The target is ribosomal protein L38e from Hexamitinae, a component of the large ribosomal subunit.

Target sequence: MPASINQEQFEKIVATQTVAELRVKRIERGNNQGHMKLKLRTPRRLYTLYLKDPGVAKTLVKAAQTKNIQIVKFKHGKRV

The starting design is a minibinder of 87 residues: ELEEYIWVNRIDGRIIIFVAEFAFDENGVYNPFPDDVGIELPDEGLSRREIFNRIYNQFIRLRREGQIRGSPSLLRRIARAIMRRLQ

Here is the predicted structure of the unmutated complex.
Amino acid sequence: MPASINQEQFEKIVATQTVAELRVKRIERGNNQGHMKLKLRTPRRLYTLYLKDPGVAKTLVKAAQTKNIQIVKFKHGKRV
Amino acid sequence: ELEEYIWVNRIDGRIIIFVAEFAFDENGVYNPFPDDVGIELPDEGLSRREIFNRIYNQFIRLRREGQIRGSPSLLRRIARAIMRRLQ
């Protein structure tokens, strides 16, 4: 089921669970434009971490890549 | 394109369905699913018609409650896409 998480929880999930993919989304419109959502998909849960700082997001994405987690990025609602 | 936002897993006697938020409906309108949606169903005791009806009825309920805003035709297409993954 979907759940919101913080950075500490995100890091723990990446370190301890089987993660099928990490989805990277930038908010493209509105007052929060430029903020990031990082979504970890597991068989039972879809976890979302909301970040105002894209630099922190980039660091977390790199950490997930070292764990061989598939990274999926989106622009304008389409996979890039 | 819809396939990028839909996951279906069978685990521990349950069907786990996710539809991730996505930006566009069939007409390119932003955010028909502004938040992720999860549906959990028993993996046994339901016909394919019953599974489809539960999924579609949940989408219509969420739309009525204001949690999603896709057209009924888009929601039906998403439910059909979910069923294709349940082969």

The target's site is strongly basic. Its strands present R23, K25, K37, K39, R41 and R45 alongside the nonpolar M1, P2, L46 and F74, and its loops add P43, R44 and R79. All structures and outcomes here are computed, and none has been checked by experiment. Each candidate is made from the running best and compared with it, and mutations always refer to the binder.

W7D gives a far poorer predicted binder than the starting design. W7, in the binder's first strand, lies against target E21, R23 and R41, whereas the aspartate variant cannot be placed reliably. A broad ring can cover arginine side chains, and the loss of that surface probably outweighs any benefit of added negative charge.

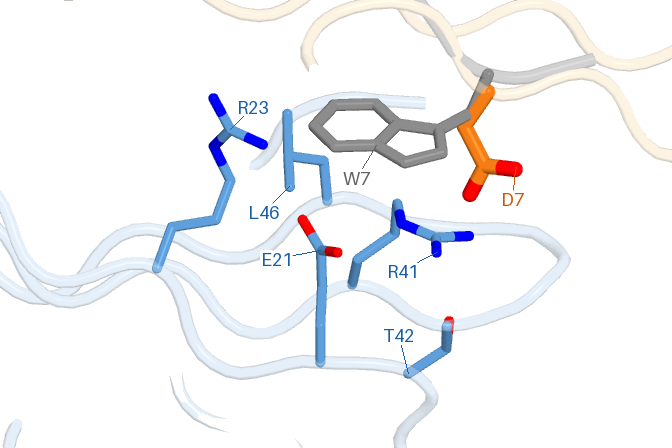
W7D laid onto the earlier pose near target E21, R23 and R41, with the old side chain gray, the new one orange and target residues blue. Here and below, any dashes link polar atoms that lie close in one sampled model; a bond that most other predictions lack is treated as absent in the text.

F18L is predicted to improve binding and becomes the running best. In the binder's second strand, F18 touches target M1, P2, R44, R45 and L46. Leucine keeps only M1 and R45, while binder I11 gains a contact with target P43. The smaller, still hydrophobic side chain may let the surrounding surfaces settle together more comfortably.

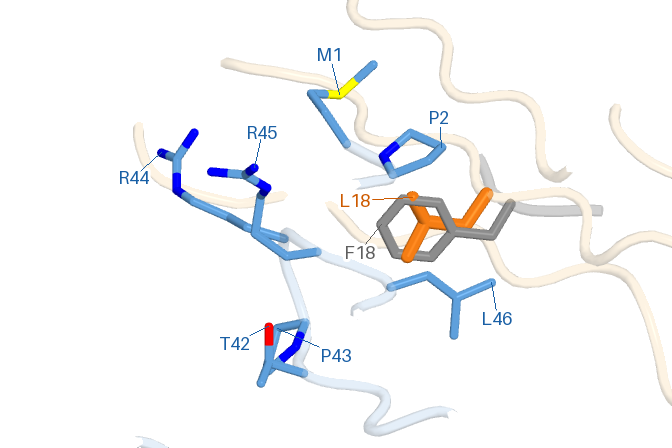
F18L beside target M1, P2, R44, R45 and L46.

With D36E, computed binding goes down sharply. The binder's loop residue D36 rests on target P2 and L46, forms a salt bridge with K39 and hydrogen-bonds to T48. Glutamate leaves no dependable model of the complex. Since the charge is unchanged, the extra methylene probably carries the carboxylate beyond the spot where it can meet these partners.

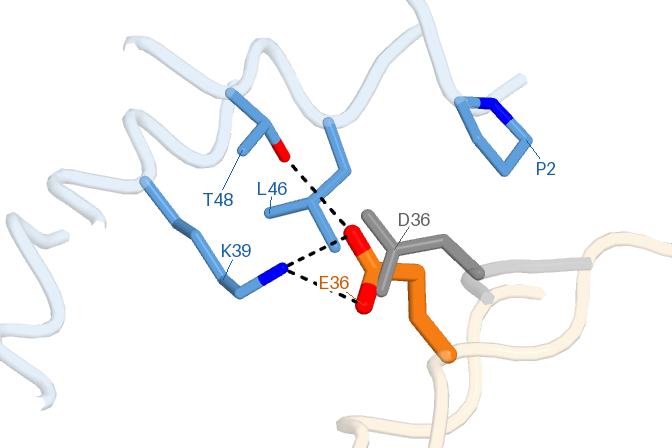
D36E among target P2, K39, L46 and T48.

The candidate combining W7E, L18Q and D36Q scores far below the running best. It removes the ring from target R23 and R41, puts a polar group where leucine meets M1 and R45, and neutralizes the partner of K39. The binding arrangement becomes uncertain, and the loss cannot be assigned to any one mutation.

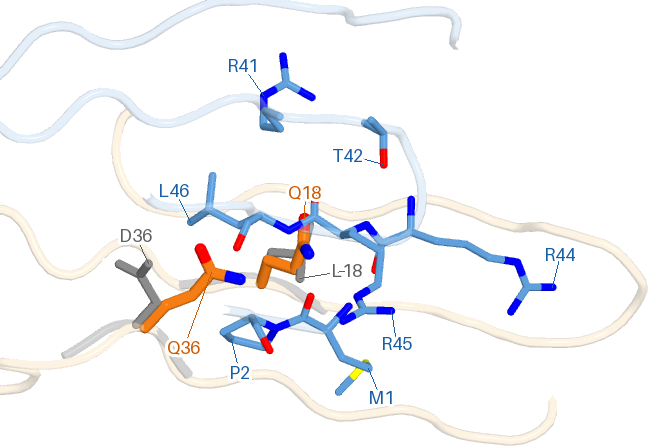
L18Q and D36Q overlaid on the earlier pose, near target M1, P2, R45 and L46.

E4Y makes the modelled interaction much weaker. In the running best, this binder loop residue makes a backbone hydrogen bond to target R23, and with tyrosine no trustworthy pose emerges. A backbone bond need not depend on the side chain, so the cause may be added bulk or lost negative charge near target R23 and R79.

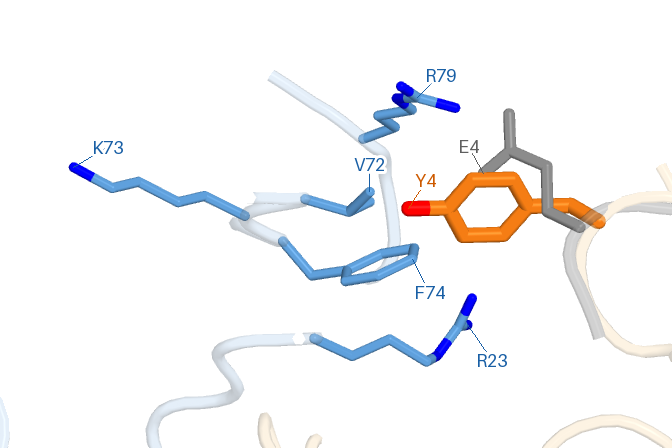
E4Y superimposed on the earlier pose beside target R23, F74 and R79.

N9I is predicted to impair binding severely. N9, in the binder's first strand, hydrogen-bonds to the backbone of target P43, and the isoleucine variant has no well-defined placement. Isoleucine's side chain cannot form that bond, which suggests that the amide helps hold the strand against this target loop.

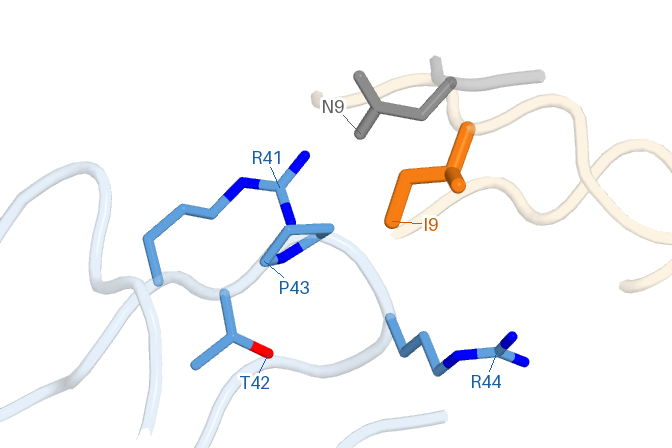
N9I next to target R41, T42, P43 and R44.

Computed binding drops steeply with I39E. I39, in the binder's third strand, only grazes target M1, so its contacts do little to explain why the pose becomes unreliable. One possibility is that a charge disturbs hydrophobic packing within the binder.

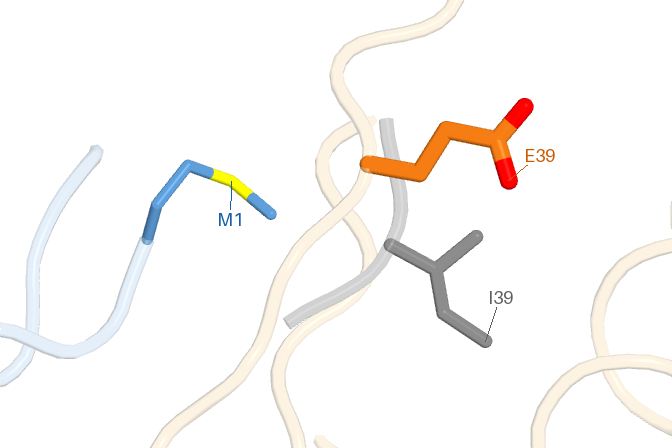
I39E set onto the earlier pose near target M1.

N9I, L18S and V37T together yield a much poorer predicted binder. The hydrogen bond to target P43 is again removed, serine replaces the leucine against M1 and R45, and threonine adds polarity at a slight contact with P2. No convincing complex results. N9I does comparable harm alone, so the other mutations cannot be judged.

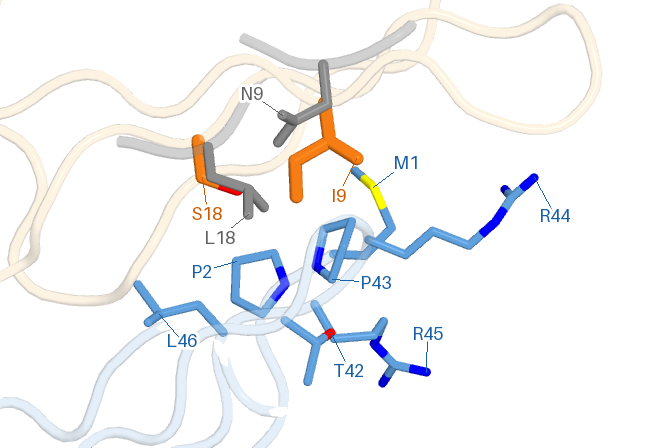
L18S and N9I on the earlier pose, with target M1, P2, P43 and R45.

With Y5L, A20Q and E21G, all in binder loops, the modelled interaction gets far weaker. Y5 lies against target F74 and hydrogen-bonds to the backbone of G77, while A20 brushes R23 and L46. Binder E21 forms salt bridges with target K25, K37 and K39. Stripping the acid from this lysine cluster is a plausible reason the variant docks without confidence, but the effects are not separated.

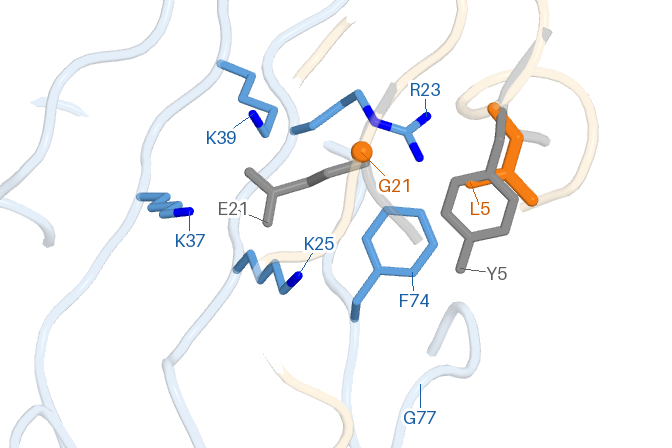
E21G and Y5L mapped onto the earlier pose near target K25, K37, K39, F74 and G77.

E40Y scores well below the running best, a large loss. E40, in the binder's third strand, makes only marginal contact with target M1 and R44, yet the tyrosine variant finds no secure pose. Those contacts hardly account for the result, although attraction between the acid and R44 may matter.

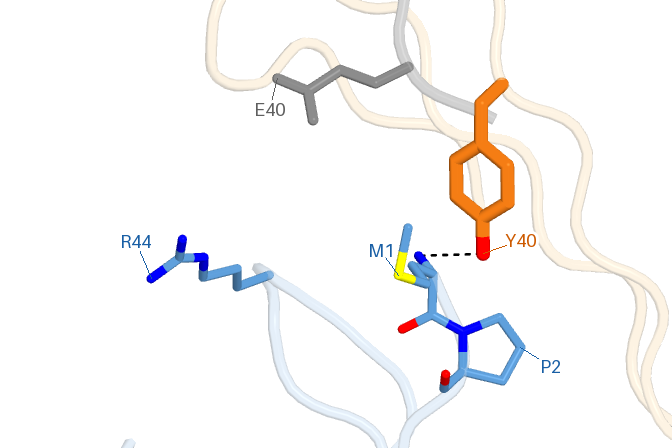
E40Y close to target M1, P2 and R44.

I39V leaves predicted binding essentially unchanged, and the running best stays as it is. Valine skims target M1 just as isoleucine does. Set beside I39E, this suggests that the position needs nonpolar character but can spare a methyl-sized piece of its side chain.

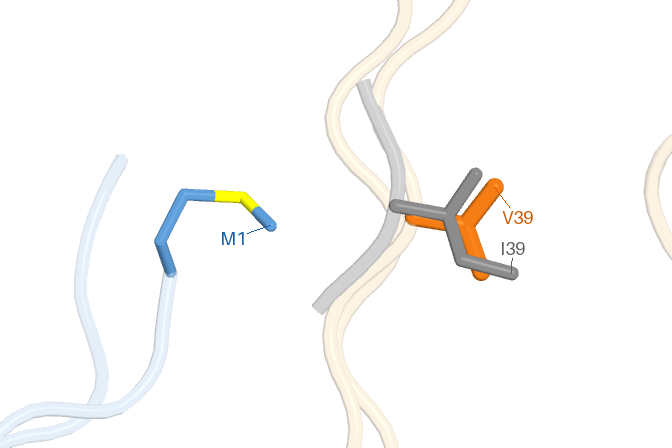
I39V near target M1.

The combination of L18K, D36L and E40S is predicted to impair binding greatly. It puts a positive charge beside target R45 and removes acids near K39 and R44, and the model no longer places the binder with any certainty. Each change reduces charge complementarity with the basic site, though their individual shares are unknown.

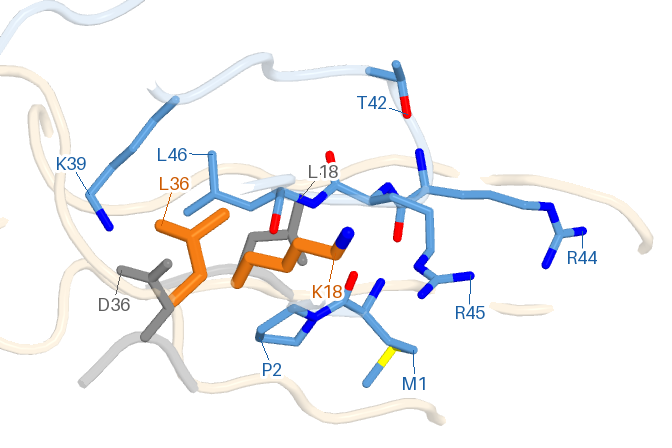
L18K and D36L laid over the earlier pose, among target M1, P2, K39, R45 and L46.

A20D scores about level with the running best and is not carried forward. Where alanine lightly touches target R23 and L46, aspartate forms salt bridges with R23, K25 and K39 and presses against K39 and L46. Meanwhile, binder E21 trades its salt bridge with target K25 for a backbone hydrogen bond. The neighboring acids may compete for the same lysines, and the cost of shedding water from a new charge could offset the added pairing.

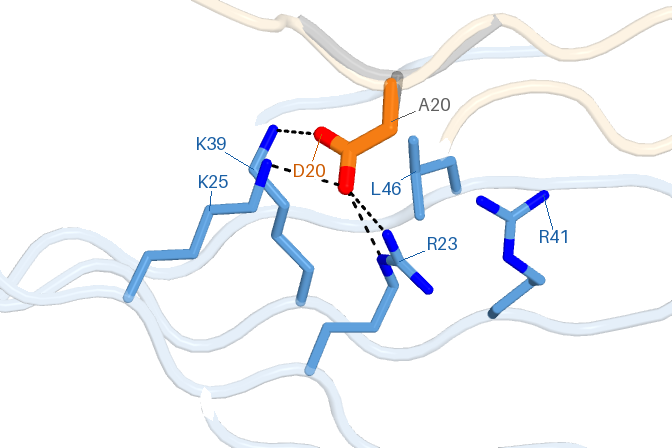
A20D facing target R23, K25, K39 and L46.

With E4D, Y5F and I11L, computed binding goes up, and this candidate becomes the running best. D4 retains the backbone hydrogen bond to target R23 and adds packing and a salt bridge with R79, contacts that E4 also makes in the starting design. F5 stays against target F74 but lacks the hydroxyl to bond with G77. L11, in the first strand, keeps target R44 and gives up P43. The renewed R79 pairing may contribute, but no mutation is tested alone.

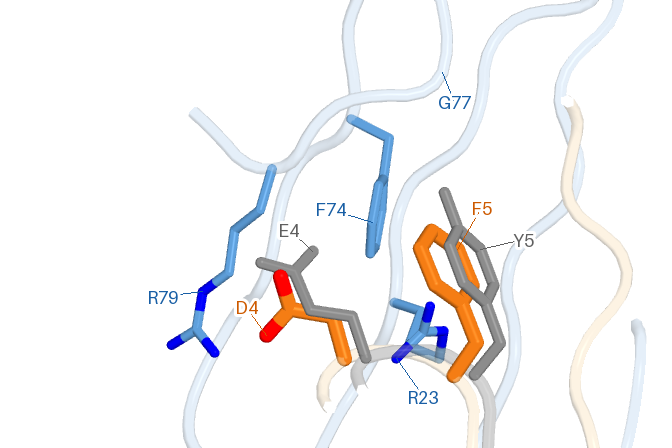
E4D and Y5F with target R23, F74, G77 and R79.

D12L, N27L and I39F produce a far poorer predicted binder. In the binder's loops, D12 forms a salt bridge with target R44 and N27 makes a backbone hydrogen bond to R29, while I39 sits at the edge of M1. The variant's placement is unresolved. Losing the R44 pairing, altering the loop at position 27 or crowding position 39 could each be responsible.

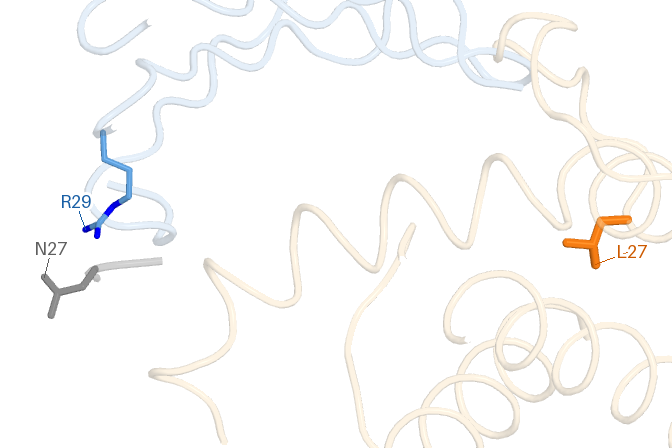
N27L overlaid on the earlier pose beside target R29.

L18F, which restores the original residue, weakens the modelled interaction and is not kept. Phenylalanine adds target R44 and L46 to leucine's contacts with M1 and R45. Leucine is thus preferred in both backgrounds despite touching less of the target, which suggests that fit matters more here than reach.

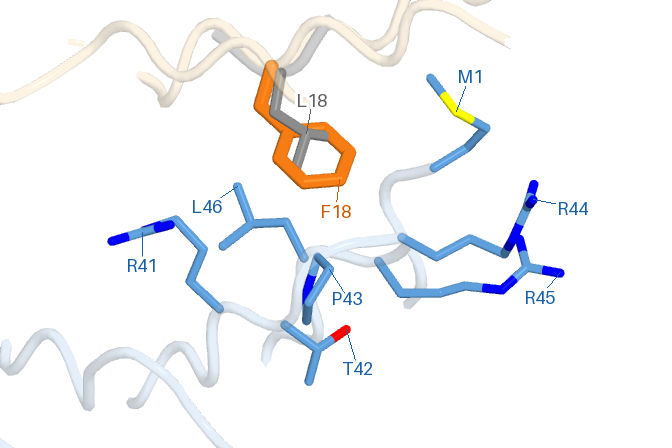
L18F against target M1, R44, R45 and L46.

The best design overall carries E4D, Y5F, I11L and F18L. It is a far better predicted binder than the starting design, and its interface is modelled with confidence.

Final sequence: ELEDFIWVNRLDGRIIILVAEFAFDENGVYNPFPDDVGIELPDEGLSRREIFNRIYNQFIRLRREGQIRGSPSLLRRIARAIMRRLQ

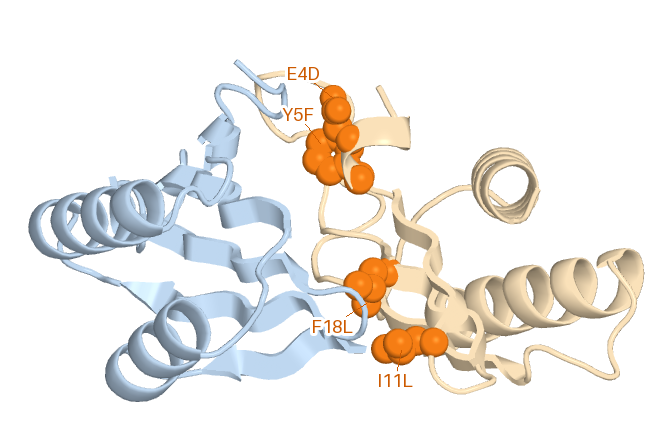
The whole final complex, with the target pale blue, the binder pale orange and side chains that differ from the start as orange spheres.

The predictions favor a binder that meets this basic site with precisely placed acids. Position 36 calls for the short aspartate that reaches target K39 and T48. In the best design, binder D4 pairs with target R79, E21 with K25, K37 and K39, and D12 and E40 with R44, although the evidence for E21 and D12 rests on contacts and combined mutations. Between the charges, the favored residues are tryptophan at position 7 over target R23 and R41, asparagine at 9 for the P43 backbone, and leucine at 18 against M1 and R45. An aromatic ring at position 5 covers target F74, aliphatic residues at 11 and 16 lie against R44, and either isoleucine or valine suits 39.

The predictions argue against tyrosine at binder positions 4 and 40, phenylalanine at 18, isoleucine at 9 and a longer acid at 36. Negative charge is not rewarded everywhere: it brings no computed gain at position 20 and a large loss when it replaces the nonpolar side chain at 7 or 39.